Q: The target is large ribosomal subunit protein bL12, with this sequence: MSVTKEQVIEFISNMTVLELSQFIKELEEKFGVSAAAPAVGMMMAAPTAASAEAEAEEKTEFDVILKEAGANKIAVIKVVRALTGLGLKEAKDKVDGAPSTLKEGVSKEDAEEAKKQLTEAGATVEVK

The starting antibody Fv, numbered sequentially along each chain, is: VH: EVQLVESGGGLVQPGGSLRLSCAASGFTITKYWMHWVRQAPGKGLEWVASIYADDGETYYADSVKGRFTISADTSKNTAYLQMNSLRAEDTAVYYCAREGSGTSSLANAVIYWGQGTLVTVSS VL: DIQMTQSPSSLSASVGDRVTITCRASQSIGSRLAWYQQKPGKAPKLLIYSASRLQSGVPSRFSGSRSGTDFTLTISSLQPEDFATYYCQQAEIGILTFGQGTKVEIK

Computed backbone of the complex, before any changes:
């Protein structure tokens, strides 16, 4: 294990565009996956989430971050409990300790639904 | 590795009592929902009881309220189900189960199951 | 409280068949639904979480989908090891609700 992440980055950075394209194709064959370039080239319009889920370069897991609870902490705590199932004390601690992470590694649909519910309760929410 | 090991099952007469134990290893039970789920012979899965040991929050199925008590001893990393006033319809394999972390995508799903312990209520 | 209605209660299929099992929630649960496989004498095994996310180690022939309060488990090409009983499950804070189960039998 003598190759570091930095060495790999430097190797890739010194490639021409043609060399990089061929290297990506070799990796695709080795790992049995498809890079985003063919999907982009074959897209006819902005795809729905279902058609783009398999793309390795696009983020498929999201974090939901409570930035601020706003004026109604009790309402936000109730929504956090419903979304997470956390115990009451732990949910309250998350809200009181904003900015705090409420969900990790969830789908875009789940993250946006969580953001919607929390925003309706008066919170400021970021999906990353 | 995460493991859940149930014990305490056996044969008991109606009206009797048993205490089931679920010894957990590979994680600390305190901040997870711990569940008991039972399955009568040839039947589906039936949720029985749950505990969140961090704050002592518990829930029970209507079929067992007043007869069963779930508890946890965090110093032994073990959950318990005290079953009193047992009836023939309580005959089942009892599984201990752990829900995923509330902040993860596995929240609200049972990730780990024990192997089950058989409780038979028969005269 | 939330009811989970699973169908069918049983089905017979051949190796290679496409199999579809459905669950309906009595009210909105978002994507908070899981699917389990259980073989005789064994504990249930998680297949799908968050309605459509495949658990690690589960073959890609299994998939899940959601339309409103209707949820579907699909096995695209049934294999001999897939003959089992399948359950859907939702959770409310601390409370689990399972569907009644679907037994998949060899034809």
């Amino acid at each position: 294990m003598s190759v570091t992440k930095e060495q790999v980055i430097e190797f890739i950075s010194n490639m021409t565009v043609l060399e990089l394209s061929q290297f990506i194709k070799e990796l695709e064959e080795k790992f049995g996956v498809s890079a985003a370039a063919p999907a982009v080239g074959m897209m006819m319009a902005a795809p729905t989430a279902a058609s783009a889920e398999a793309e390795a370069e696009e983020k498929t897991e999201f974090d939901v971050i409570l930035k601020e609870a706003g004026a109604n902490k009790i309402a936000v705590i109730k929504v956090v409990r419903a979304l997470t199932g956390l115990g009451l004390k732990e949910a309250k601690d998350k809200v009181d300790g904003a900015p705090s992470t409420l969900k990790e590694g969830v789908s875009k649909e789940d993250a946006e639904e969580a953001k919607k519910q929390l925003t309706e309760a008066g919170a400021t929410v970021e999906v990353k | 590795e995460v493991q859940l090991v149930e014990s305490g099952g056996g044969l008991v007469q109606p009206g009797g009592s048993l205490r089931l134990s679920c010894a957990a290893s590979g994680f600390t039970i305190t901040k997870y929902w711990m569940h008991w789920v039972r399955q009568a012979p040839g039947k589906g899965l039936e949720w029985v009881a749950s505990i969140y040991a961090d704050d002592g929050e518990t829930y029970y199925a209507d079929s067992v309220k007043g007869r069963f008590t779930i508890s946890a001893d965090t110093s032994k990393n073990t959950a318990y189900l005290q079953m009193n006033s047992l009836r023939a319809e309580d005959t089942a394999v009892y599984y201990c189960a752990r829900e995923g972390s509330g902040t993860s995508s596995l929240a609200n799903a049972v990730i780990y199951w024990g192997q089950g312990t058989l409780v038979t209520v028969s005269s | 409280d939330i009811q989970m209605t699973q169908s069918p209660s049983s089905l017979s299929a051949s190796v290679g068949d496409r199999v579809t099992i459905t669950c309906r929630a009595s009210q909105s649960i978002g994507s908070r639904l899981a699917w389990y496989q259980q073989k005789p004498g064994k504990a249930p095994k998680l297949l799908i979480y968050s309605a459509s996310r495949l658990q690690s180690g589960v073959p890609s022939r299994f998939s899940g989908s959601r339309s409103g309060t209707d949820f579907t488990l699909t096995i695209s090409s049934l294999q001999p090891e897939d003959f089992a009983t399948y359950y859907c499950q939702q959770a409310e804070i601390g409370i689990l609700t399972f569907g009644q189960g679907t037994k998949v039998e060899i034809k």

A: All structures and changes in binding described here are computed predictions, not measurements.

Q: VH Y52, in CDR-H2, rests against target G87 and hydrogen bonds to target E90. Assume VH Y52P is introduced. Is binding predicted to drop?

A: Yes, it is predicted to drop sharply, and the parent sequence stays. No reliable binding pose emerges. Proline has neither the aromatic face nor the hydroxyl that makes those contacts, and it may also distort the loop.

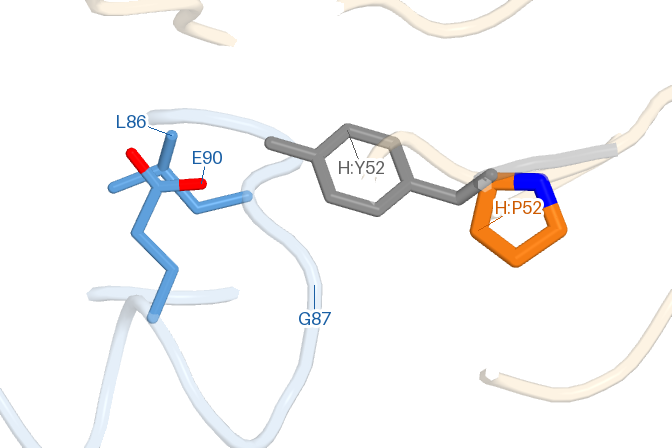
VH Y52P overlaid on the parent pose near target L86, G87 and E90, with the old side chain gray, the new one orange and target residues blue. Only one of the repeated predictions is pictured each time, with dashes for its possible hydrogen bonds; the description keeps to bonds found in a majority of the models.

Q: VH W33, in CDR-H1, hydrogen bonds to the backbone of target G85. Compare VH W33M with the parent sequence: which is expected to bind more tightly?

A: The parent, by a wide margin, so W33 stays. The variant cannot be placed on the target with confidence. Methionine is hydrophobic too, but lacks the rigid indole and its NH donor, which probably anchor this target loop.

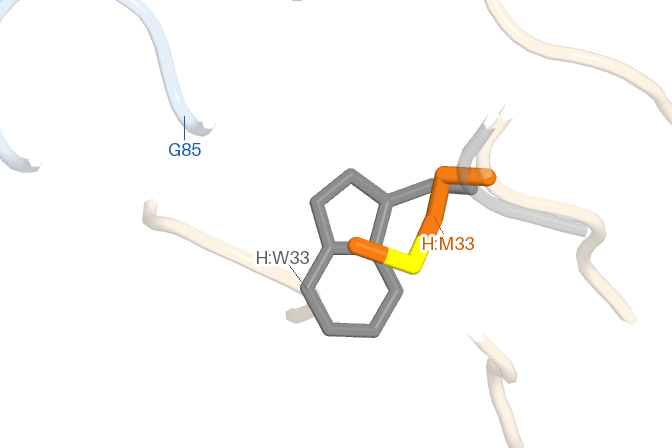
VH W33M overlaid on the parent pose beside target G85.

Q: The backbone of VH G102, in CDR-H3, hydrogen bonds to target K103. Does VH G102N bring about stronger predicted binding?

A: No, predicted binding weakens, and the mutation is dropped. The pose is uncertain, so there are no new contacts to interpret. Glycine may allow a backbone turn or a close approach that a side chain hinders.

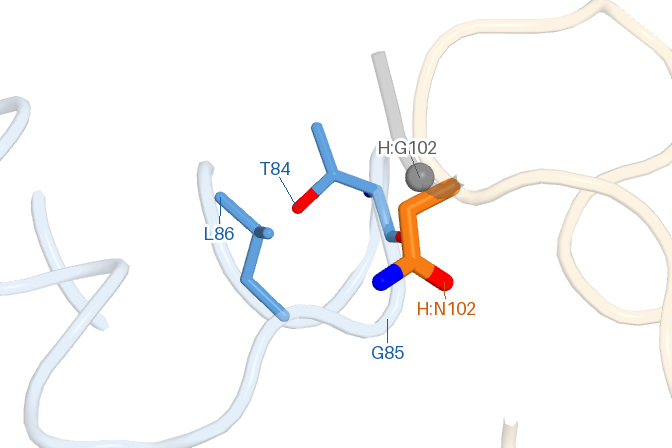
VH G102N with target T84, G85 and L86.

Q: VH S105, in CDR-H3, lies against target V106, while VL G30, in CDR-L1, has no consistent contact. What is the predicted impact of VH S105P together with VL G30N?

A: Predicted binding strength increases, and both mutations enter the parent sequence. VH P105 sits against target G105, and VL N30 reaches target E113. Proline may steady the loop beside the target's strand, while asparagine adds polar surface against a helix. Since they arrive together, neither can be credited alone.

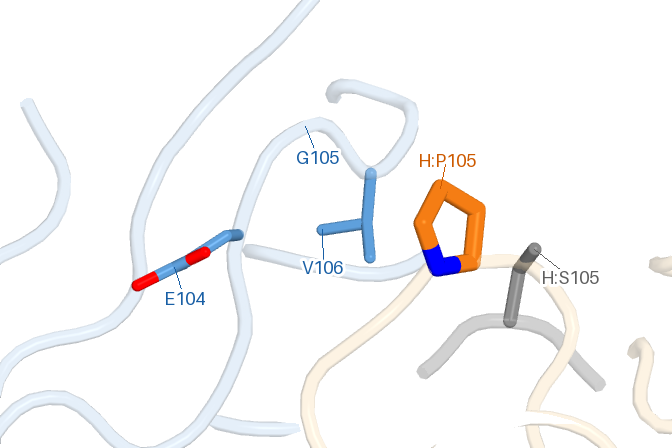
VH S105P with target E104, G105 and V106.

Q: VH T103, in CDR-H3, touches target L102 and forms a backbone-to-backbone hydrogen bond with target E104. Does VH T103M weaken the modelled interaction?

A: No, it is essentially unaffected, and the parent is retained. Methionine keeps the hydrogen bond and spreads across target T101, L102 and E104. The extra contact brings no evident gain, perhaps because confining a flexible side chain has its own cost.

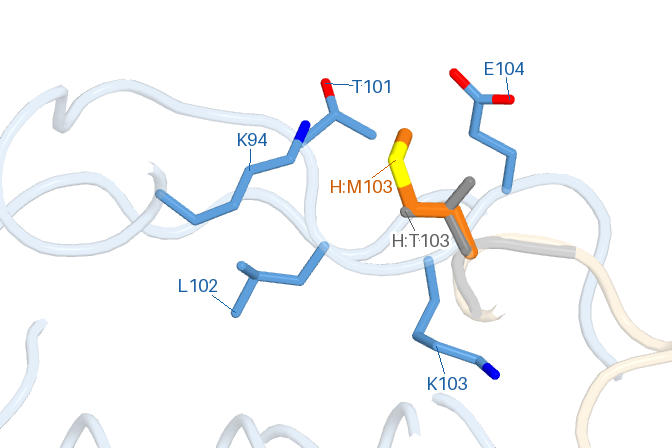
VH T103M with target K94 and the T101 to E104 stretch.

Q: Assume VH T103G is introduced, removing the side chain that touches target L102. Is binding predicted to drop?

A: Yes, it is predicted to drop, so threonine stays. The binder shifts, and the backbone of VH G103 bonds to that of target T84 instead of E104. Salt bridges appear from VH K31 to target E90 and from VL R66 to target E113, along with a hydrogen bond from VL N30 to target Q117, but they do not compensate. A side chain here, whether threonine or methionine, seems to keep the loop aligned with the strand.

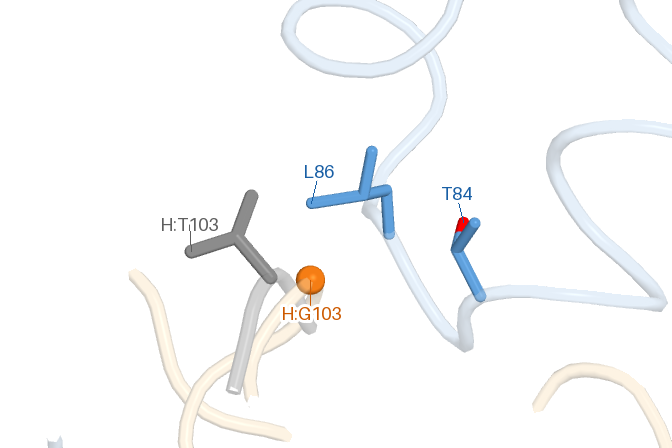
VH T103G near target T84 and L86, with the parent overlaid on the new pose.

Q: VH N108, in CDR-H3, only grazes target L83. Between VH N108H and the parent sequence, which is expected to bind more tightly?

A: The N108H variant, which becomes the parent. Histidine hydrogen bonds to the backbone of target A82 and L83. Carbonyls near the end of a helix often lack partners within it, and the imidazole probably reaches them better than the shorter asparagine does.

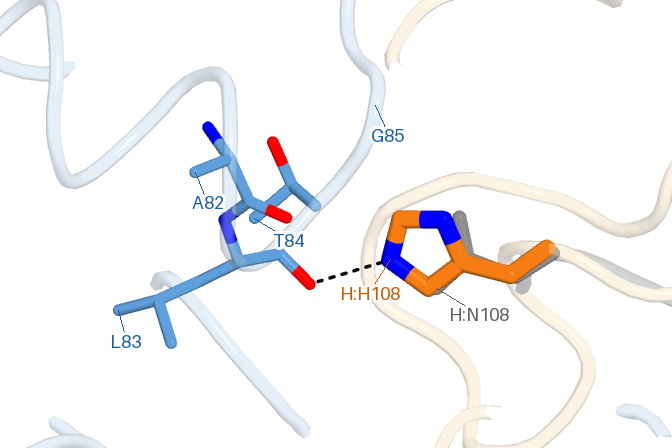
VH N108H near target A82, L83, T84 and G85, with the preceding parent overlaid on the new pose.

Q: In this parent, VH T103 still touches target L102 and pairs with the backbone of target E104. Does VH T103M bring about stronger predicted binding here?

A: No, predicted binding is about level with the parent, which is kept. Methionine again covers target T101, L102 and E104 and preserves the backbone bond. That shared bond may matter more than side-chain length.

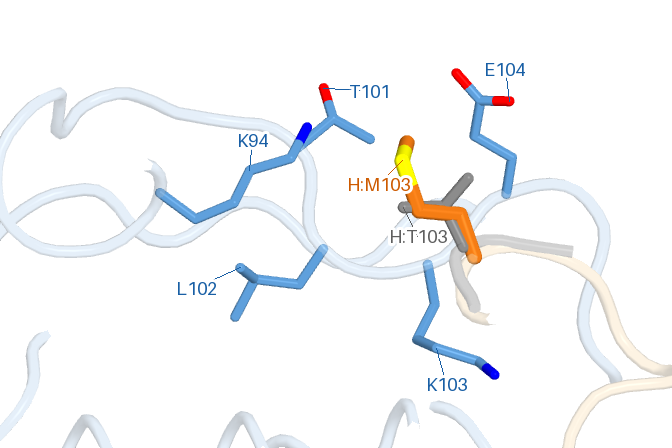
VH T103M beside target K94, T101, L102, K103 and E104.

Q: VL E92, in CDR-L3, makes no lasting contact with the target. What is the predicted impact of VL E92Y?

A: Predicted binding strength increases, and the mutation is carried forward. Tyrosine settles against target A82, and VH H108 gains contact with target T84. Alanine's small nonpolar side chain likely suits an aromatic neighbour better than a carboxylate, which is costly to shield from water.

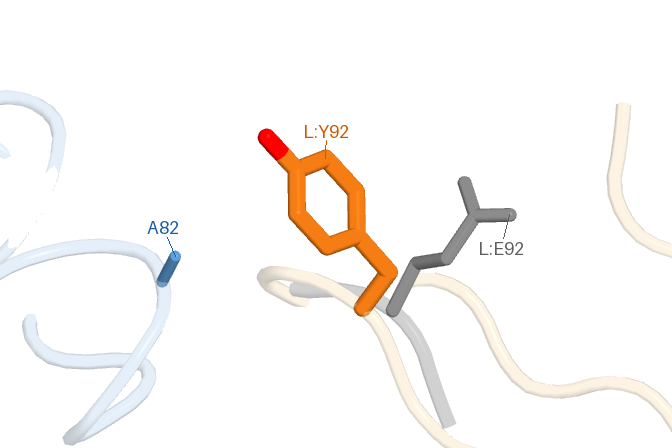
VL E92Y beside target A82.

Q: The next step combines VH Y52W with VH T103M. The tyrosine contacts target G87 and E90, and the threonine contacts target L102 and E104. Does the pair weaken the modelled interaction?

A: Yes, it weakens it, and neither mutation is kept. VH W52 lies against target L86 and G87 but loses the hydrogen bond to E90, while VH M103 makes the same contacts as before. Because T103M is neutral in earlier parents, suspicion falls on the tryptophan and the missing hydroxyl.

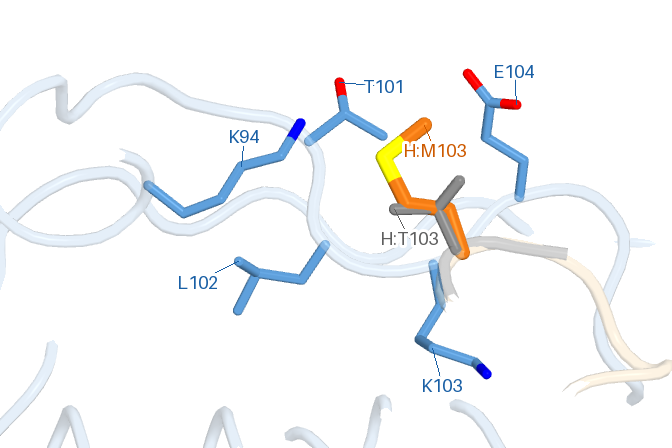
VH T103M, one of the paired mutations, with target K94 and T101 to E104.

Q: Assume VH T103M is introduced alone into this same parent, where threonine still meets target L102 and E104. Is binding predicted to drop?

A: No, it is predicted to stay level, and the parent is unchanged. Methionine keeps the backbone bond and touches target K94 as well as T101, L102 and E104. Its neutrality here strengthens the inference that VH Y52W causes the previous step's loss.

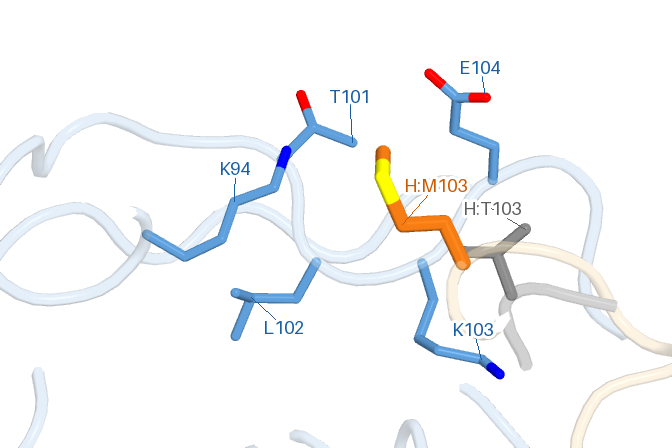
VH T103M alone, with target K94, T101, L102, K103 and E104.

Q: VH T30, in CDR-H1, has no regular target contact, whereas VH Y52 engages target G87 and E90. Compare the variant carrying VH T30N and VH Y52W with the parent sequence: which is expected to bind more tightly?

A: The parent, by far, so both mutations are discarded. VH N30 finds no steady partner, and VH W52 keeps only target G87. The pose moves, and VH E57 loses a hydrogen bond to the backbone of target L88. VH D54 also leaves the like-charged target E90, but any relief is evidently insufficient. The loss again fits a preference for tyrosine at VH 52, although T30N may contribute.

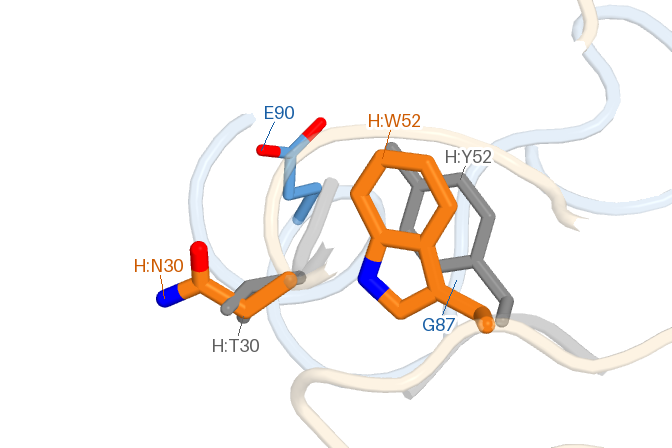
VH Y52W and VH T30N with target G87 and E90, the parent overlaid on the new pose.

Q: VH L106, in CDR-H3, has no stable target contact, and VL S50, in CDR-L2, just brushes target D110. Does VH L106M with VL S50T bring about stronger predicted binding?

A: No, predicted binding weakens greatly, and the parent stands. The mutated residues contact the target much as before, so their own contacts do not explain the result. The binder shifts and VH P105 loses touch with target G105, suggesting that one or both positions support the loop arrangement indirectly.

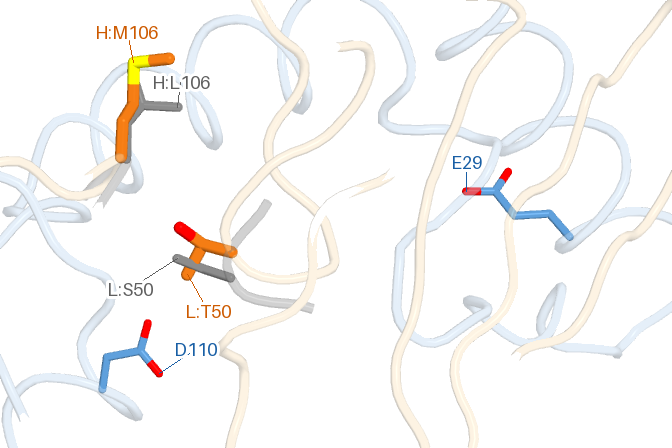
VH L106M and VL S50T with target E29 and D110.

Q: VL R32, in CDR-L1, lightly touches target A82, and VH Y52 meets target G87 and E90. What is the predicted impact of VH Y52F plus VL R32Q?

A: Predicted binding strength decreases steeply, and neither is adopted. No dependable pose is found. Phenylalanine lacks the hydroxyl that bonds to target E90, and glutamine removes a positive charge that may complement the target's acidic surface. Their effects cannot be separated.

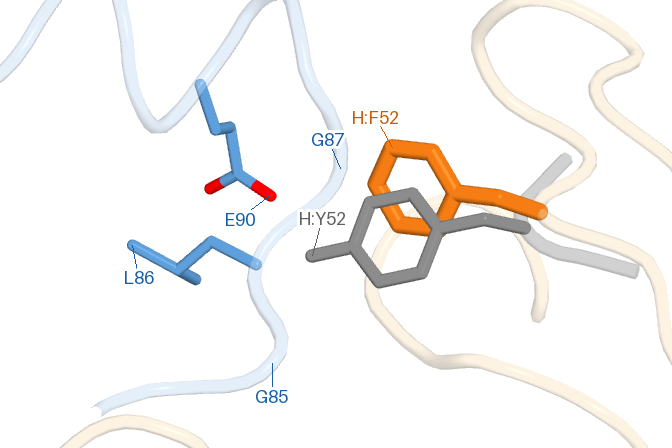
VH Y52F overlaid on the parent pose near target G85, L86, G87 and E90.

Q: VH P105 rests on target G105 and V106, while VL R32 has only its slight contact with target A82. Do VH P105S and VL R32Y together weaken the modelled interaction?

A: Yes, severely, and the parent is kept. The variant has no trustworthy pose. Serine may loosen CDR-H3, but the starting design also has it, so replacing the arginine is a plausible contributor. Neither mutation is tested alone.

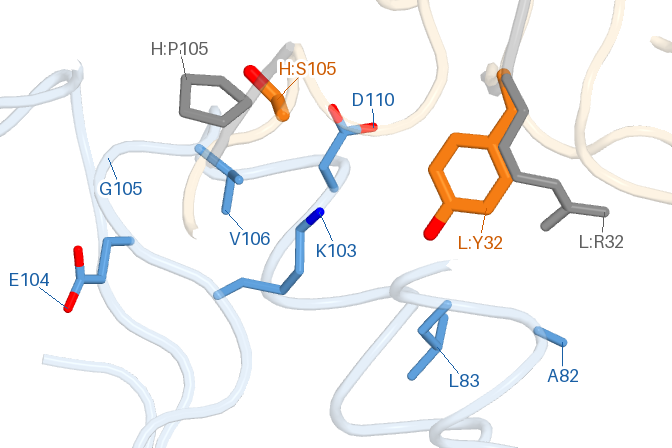
VH P105S and VL R32Y overlaid on the parent pose near target A82, L83, K103 to V106 and D110.

Q: Which design is best overall?

A: The one carrying VH S105P, VH N108H, VL G30N and VL E92Y. It has a confidently modelled interface and is predicted to bind far better than the start. Its sequence is: VH: EVQLVESGGGLVQPGGSLRLSCAASGFTITKYWMHWVRQAPGKGLEWVASIYADDGETYYADSVKGRFTISADTSKNTAYLQMNSLRAEDTAVYYCAREGSGTSPLAHAVIYWGQGTLVTVSS VL: DIQMTQSPSSLSASVGDRVTITCRASQSINSRLAWYQQKPGKAPKLLIYSASRLQSGVPSRFSGSRSGTDFTLTISSLQPEDFATYYCQQAYIGILTFGQGTKVEIK

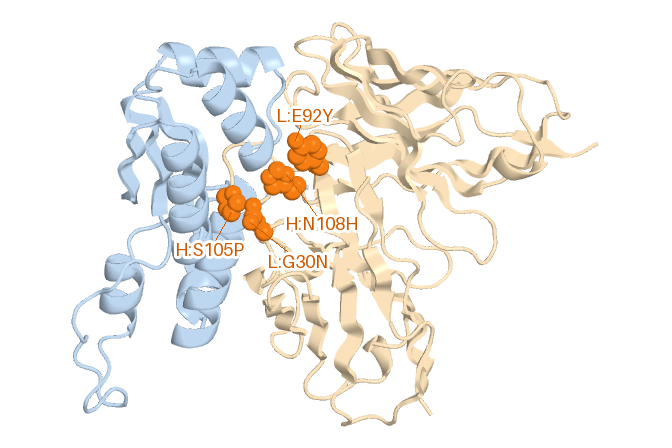
The whole final complex, with the target pale blue, the binder pale orange and side chains that differ from the start as orange spheres.

Q: What does this target want from a binder?

A: The predictions favor well-placed partners for its exposed backbone. Around the target's G85 to G87 loop, they favor tryptophan at VH 33 and tyrosine at VH 52, whose hydroxyl reaches target E90. Beside these, VH D55 and E57 bond to the backbone of target L88, and E57 also pairs with target R81. The target's R81 to T84 helix end suits a hydrogen-bonding histidine at VH 108 and nonpolar packing from VL Y92 and I93.

Along the target's strand, the predictions favor backbone hydrogen bonds from VH 102 to 104, with glycine at 102 and threonine or methionine at 103. VH P105 and VL N30 are supported as a pair. Acidic target residues meet donors and positive charge: VL S31 at D110, VL Y49 at E29, and VL R53 at E29 and E61.

They argue against giving up the donors at VH 33 and 52, replacing VH G102 with asparagine, or stripping the side chain from VH 103. VL R32, VL S50 and VH L106 also deserve caution despite their scant contacts, since every paired change involving them is predicted to bind far worse.